Q: The target is a bacterial putative pre-16S rRNA nuclease: MTGRILGLDPGERRIGVALSDPLGIIAQPHSVIDLRSQNLVEELKRIIAEEGVITIVIGLPVSLDGAERAAAARAREFAATVAQATGLQPVFADERFTTSVAEAALIEGNVSRANRRTTRDKVAAAVMLQGHLDSCRYQQETPDDVS

The starting design is a 69-residue minibinder: RKDLDIKAFLKKINGYYYLTFLYFDKNDELYALIPRLKPDMSEKEIIKEAEYYLDAFIKYIEEELKKNQ

Predicted complex (target, then binder):
Amino acid sequence: MTGRILGLDPGERRIGVALSDPLGIIAQPHSVIDLRSQNLVEELKRIIAEEGVITIVIGLPVSLDGAERAAAARAREFAATVAQATGLQPVFADERFTTSVAEAALIEGNVSRANRRTTRDKVAAAVMLQGHLDSCRYQQETPDDVS
Amino acid sequence: RKDLDIKAFLKKINGYYYLTFLYFDKNDELYALIPRLKPDMSEKEIIKEAEYYLDAFIKYIEEELKKNQ
């Protein structure tokens, strides 16, 4: 069994969740964790066990102004919580503009407005995770022999 | 592609090209693939990347649909 990569896009009330395919080529929207009604740690452990997650990627807004620095601090604190709960040390990925990209895609795809908020959250997580996978693929496409 | 009604778009956002594939299954569940293409790709390179990701997306959807038999 190959391991999947789990993408988490933390928001104030909800966490967007995405999962890679087993080969790590594509990222798909998976779910949204509602922090007001669900236990974050229990949900993460369940998803990790059920899907065979070996790596966690968390979105991090970097190189931003003061208000966005607070968001980065929250993302780092969230990652510490995840690491303690799961035993997996998260990797950070650039999450700048992932929400804008997700929103644009859903609007252009004519997704109903009634479902757009929760769909957008998990799609934004998928955009973030896909960017991570693409970066890894670029390294693999130009591999050098280990000397 | 004829078997799946996949919508595909190419859009430039914040200096990056994003290739979007969307598919809704019979239960209105959304499958979405939105890779970010490398900067400075030629048109031929973009088309080749689109074919690569589309093939992967179709394969993934077909496997997921099999699971729901």

How does it sit?

A: Binder strands cover the target from F97 to V111, and binder A32 makes a backbone hydrogen bond to target Q28. The binder helix brings tyrosines to target I25, I26, D134 and R137. All structures and outcomes here are computed predictions, and real binding may differ.

Q: What do N14→W, Y18→L and Y53→H do to target engagement?

A: They probably weaken it, so the starting design remains the current lead. Positions 14 and 18 lose target F97 and V101. The shorter H53 keeps a hydrogen bond to target D134 but not R137, and the pose shifts.

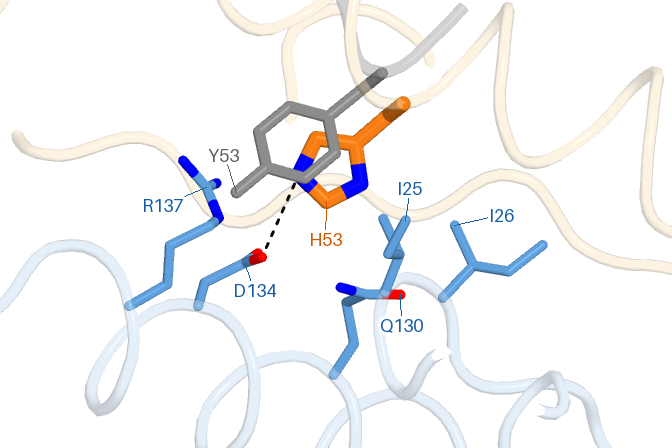
Y53→H (old side chain gray, new orange) with target Q130, D134 and R137 (blue). These views use one predicted model apiece and draw its polar contacts as dashes; a bond that most other predictions lack is treated as absent in the text.

Q: Is the variant with N14→H, P35→T and E64→R stronger or weaker?

A: It is predicted stronger and becomes the current lead. H14 and T35 keep their predecessors' contacts and add hydrogen bonds to target S100 and D134, though binder R36 loses its bond to D134. R64 forms a salt bridge with target E51, despite the target's positive R4 nearby.

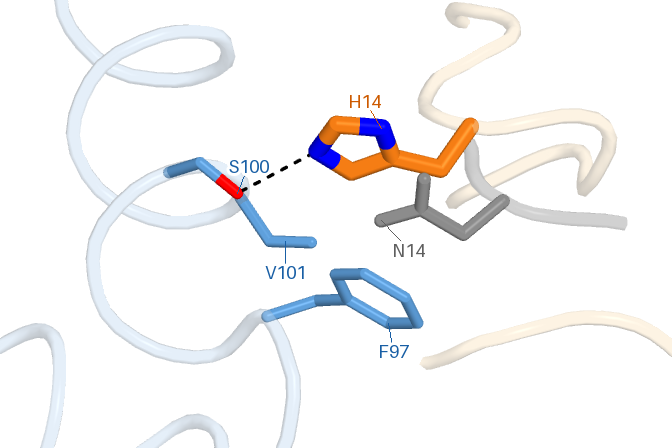
N14→H with target F97, S100 and V101.

Q: Should L22→I, K38→I and F57→A improve the binder?

A: No, expect a large decline. Position 22 moves from target G109 to A105, while I38 still meets target Y138. F57 rests against target I26 and Q28, whereas alanine only grazes I26, plausibly leaving a gap.

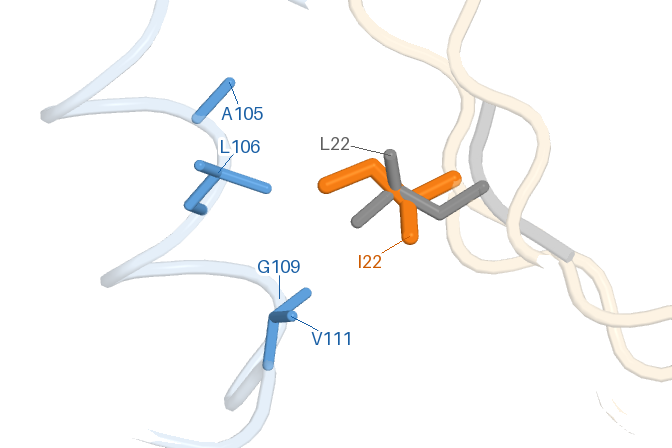
L22→I with target A105 and G109.

Q: Good or bad for binding: L22→S and E63→N?

A: Bad, by prediction. The small, polar serine loses target G109, as does binder K7. Neutral N63 gives up the salt bridge to target R4.

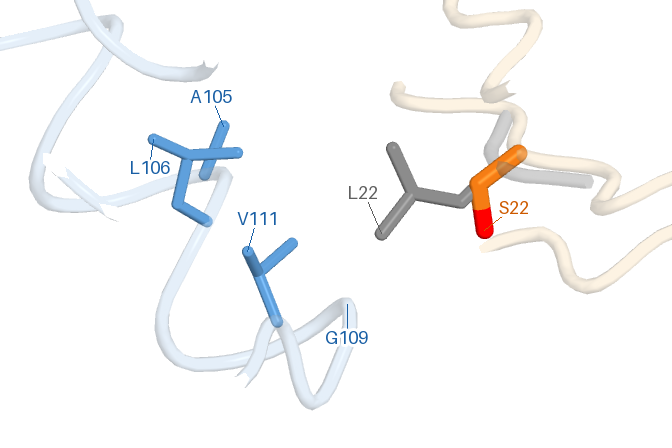
L22→S with target A105 and G109.

Q: How would T20→V and A56→P affect engagement?

A: They probably strengthen it, and both carry forward. Threonine only brushes target A105, while valine, with a methyl replacing the hydroxyl, settles against it, seemingly a better nonpolar match. Proline keeps alanine's contacts with target I25 and I26.

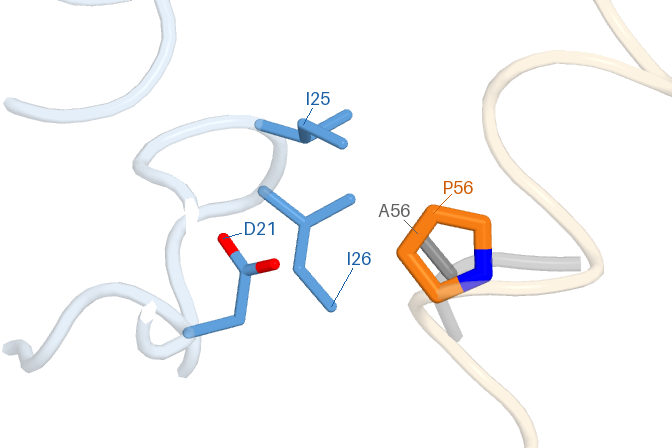
A56→P with target I25 and I26.

Q: Do R36→P, E49→A and P56→R make a stronger or weaker binder?

A: A weaker one is expected. R56 gains a salt bridge to target D21, but A49 loses one to target R137, and position 36 stays marginal. Binder Y53 and F57 lose target I25 and I26 respectively, perhaps crowded by the arginine.

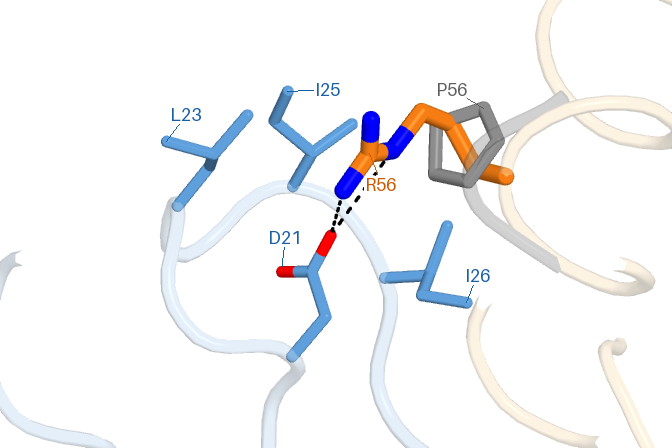
P56→R with target D21, I25 and I26.

Q: Should we expect improvement from I13→V and F57→S?

A: No, expect a decline. V13 keeps target V101 and trades A104 for S100. Serine only skims target I26 and Q28, again suggesting that the phenyl ring fills useful space.

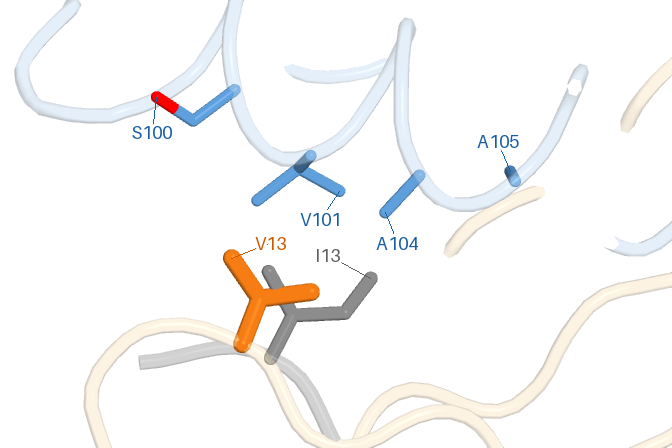
I13→V with target S100, V101 and A104.

Q: Are R36→N and E63→R good or bad?

A: Neither, by prediction, so the current lead stays. Position 36 remains peripheral. R63 replaces the salt bridge to target R4 with a like-charge encounter, which suggests that bridge matters little.

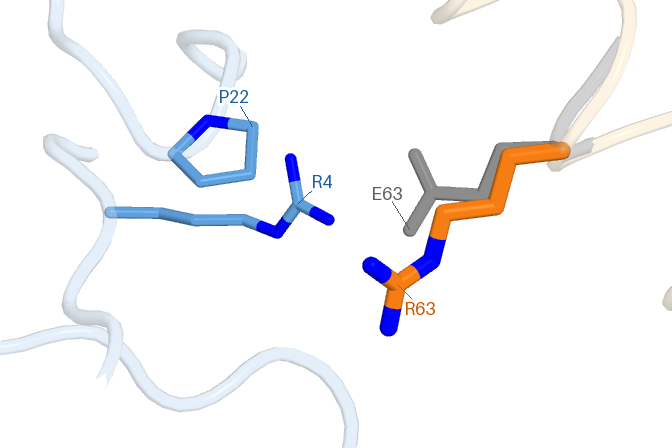
E63→R with target R4 and P22.

Q: What happens to engagement with F9→Y and E29→K?

A: It probably weakens. Tyrosine keeps phenylalanine's contacts with target E108 and G109, but binder K7 loses its hold on G109. Reversing the charge at position 29 removes a salt bridge to target K122.

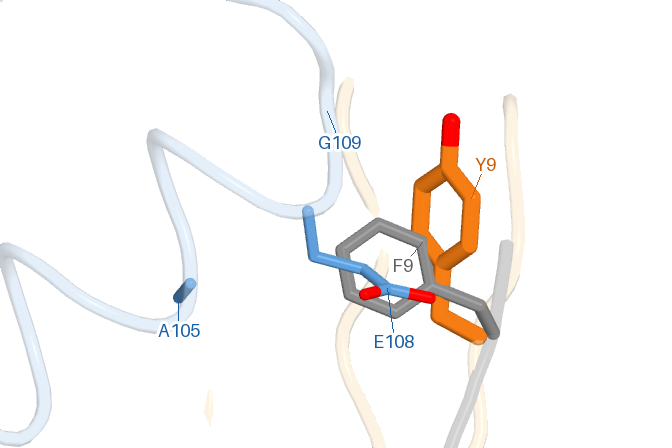
F9→Y with target E108 and G109.

Q: Stronger or weaker with R1→S, K12→E and K67→R?

A: Much stronger in the prediction, making this the current lead. Positions 1 and 12 have no stable target contact before or after. R67 keeps lysine's salt bridge to target E51 and approaches the target's like-charged R4. These contacts do not explain so large a gain.

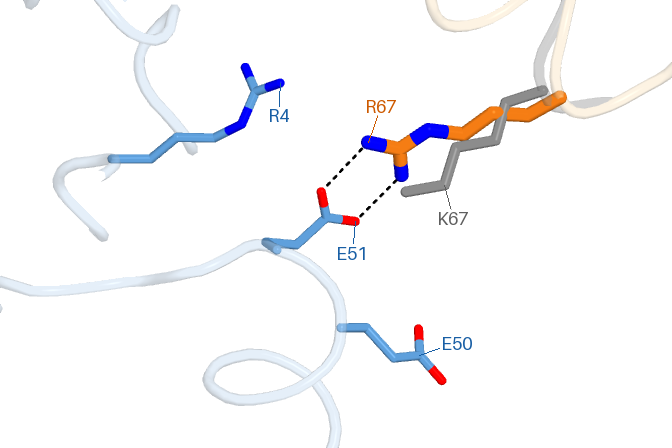
K67→R with target R4, E50 and E51.

Q: Would F9→T, K38→V and F57→Y improve the binder?

A: No, expect a large decline. The variant cannot be placed reliably, so its contacts are unknown. In the current lead, F9 meets target E108 and G109, K38 meets target Y138 and E141, and F57 meets target I26 and Q28. Disturbing any of these could be responsible.

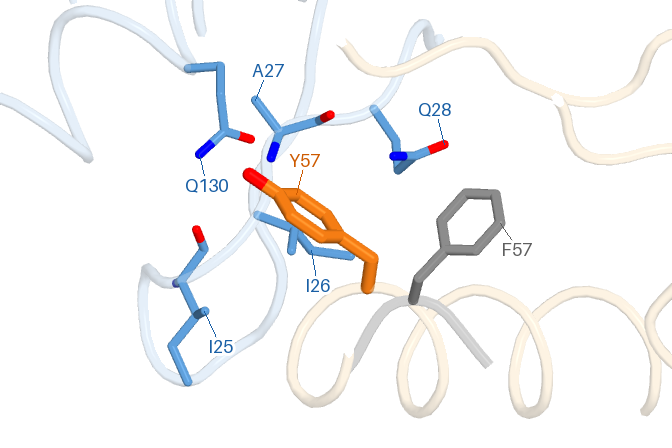
F57→Y, laid onto the earlier design's pose, with target I26 and Q28.

Q: Good or bad: I34→L and R67→M?

A: Predicted to be neither, and they are not kept. Leucine retains target A105 and V127 and adds V101. Methionine loses both the attraction to target E51 and the proximity to R4, changes that might offset each other.

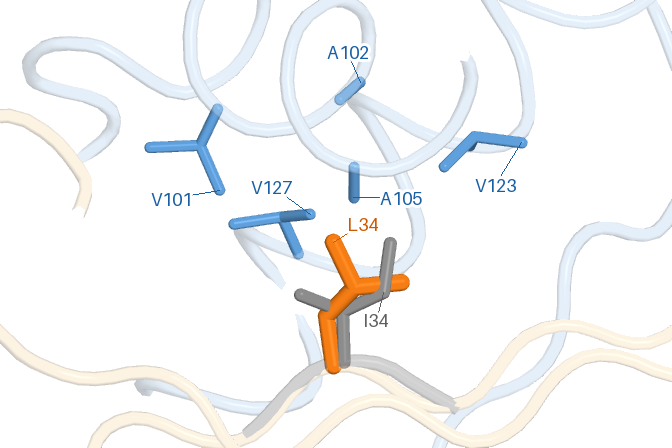
I34→L with target V101, A105 and V127.

Q: How does engagement respond to L30→N, E63→D and R64→F?

A: It probably weakens. N30 stays against target T119 and adds a hydrogen bond, but D63 loses target R4, and F64 touches target E51 without arginine's salt bridge. The new bond may not repay the cost of drawing asparagine out of water.

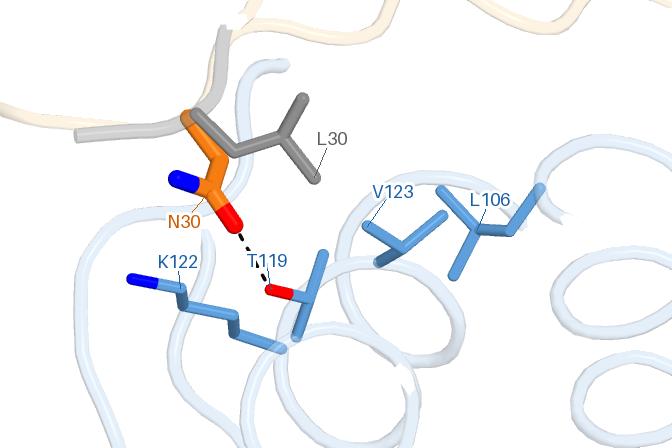
L30→N with target T119, K122 and V123.

Q: Is a variant with L30→D, A32→K and E63→D stronger or weaker?

A: Weaker, as modelled. D30 loses target T119. K32 keeps the backbone bond to target Q28 but trades P29 for L106 and V123, nonpolar neighbours that may suit lysine poorly. D63 retains the bridge to target R4 in this trial, while binder K7 and F9 lose target G109.

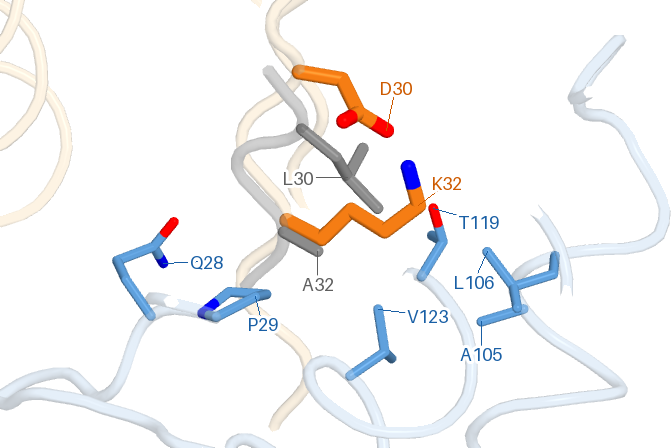
A32→K and L30→D with target Q28, L106, T119 and V123.

Q: If we introduce L30→W, A32→L and Y53→I, should binding improve?

A: No, expect a decline. Tryptophan reaches beyond target T119 to P29, V111, K122 and V123, and L32 trades target P29 for V123. However, I53 cannot make tyrosine's hydrogen bonds to target D134 and R137, and binder K7 loses target G109. Those losses may outweigh the added contact.

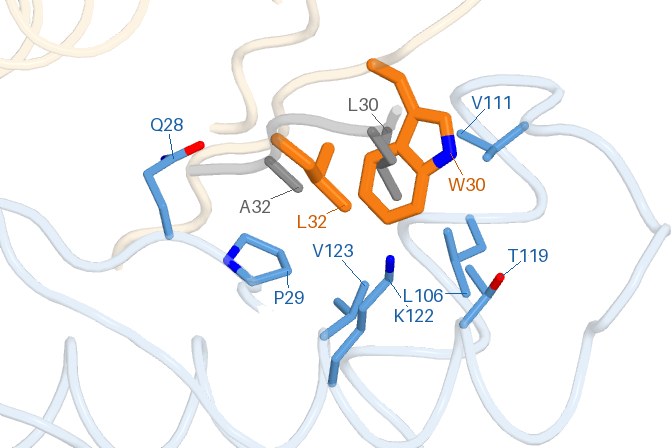
L30→W and A32→L with target P29, V111, T119 and V123.

Q: Are K11→Y and R36→K good or bad for binding?

A: Neither is the prediction, so the current lead stands. Tyrosine gives up the salt bridge to target E108 but lies against both it and A104, while binder I13 loses target V101 and A104. Position 36 still makes only glancing contact.

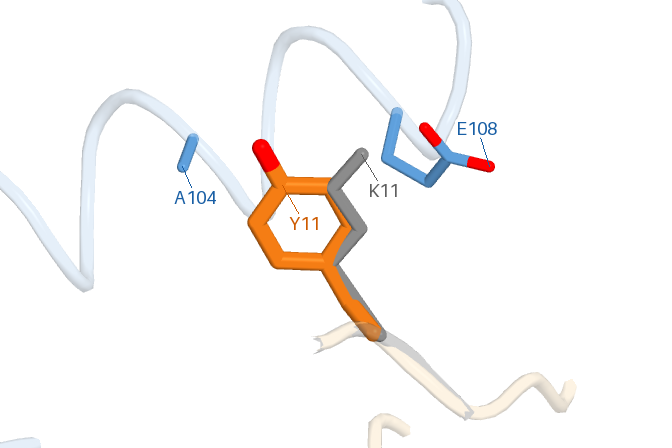
K11→Y with target A104 and E108.

Q: Which design comes out best?

A: The one carrying R1→S, K12→E, N14→H, T20→V, P35→T, A56→P, E64→R and K67→R. Its modelled interface is confident, and it is predicted to bind far better than the start: SKDLDIKAFLKEIHGYYYLVFLYFDKNDELYALITRLKPDMSEKEIIKEAEYYLDPFIKYIEERLKRNQ

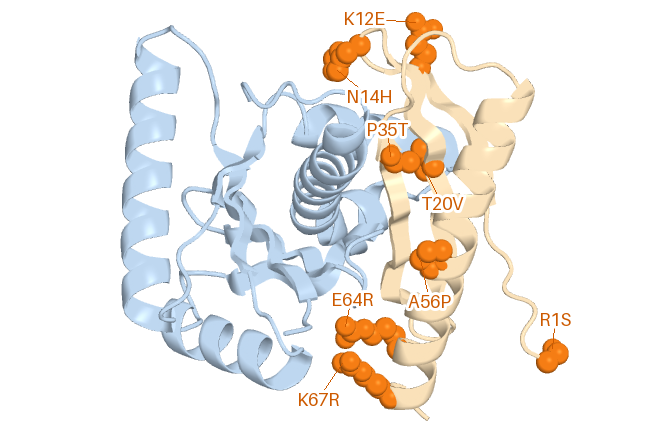
The final complex, with the target pale blue, the binder pale orange and side chains that differ from the start as orange spheres.

Q: What does this target want from a binder?

A: Every trial combines substitutions, so individual roles are inferred. On the binder helix, the predictions favor aromatics: F57 against target I26 and Q28, and Y53 hydrogen bonding to target D134 and R137, with compact P56 alongside. On the strands, they favor nonpolar side chains of fitting size: V20 at target A105, L22 at target G109, L30 at target T119, and small A32 at target P29.

Around these, the favored design makes polar links from binder H14, T35, E29, E49 and R64 to target S100, D134, K122, R137 and E51, respectively. Binder positions 11, 34, 36, 63 and 67 appear more tolerant.

The predictions argue against replacing binder F57 or Y53, enlarging A32, or exchanging L22 or L30. Every variant that loses the contact between binder K7 and target G109 also fares worse, even when it gains contacts elsewhere.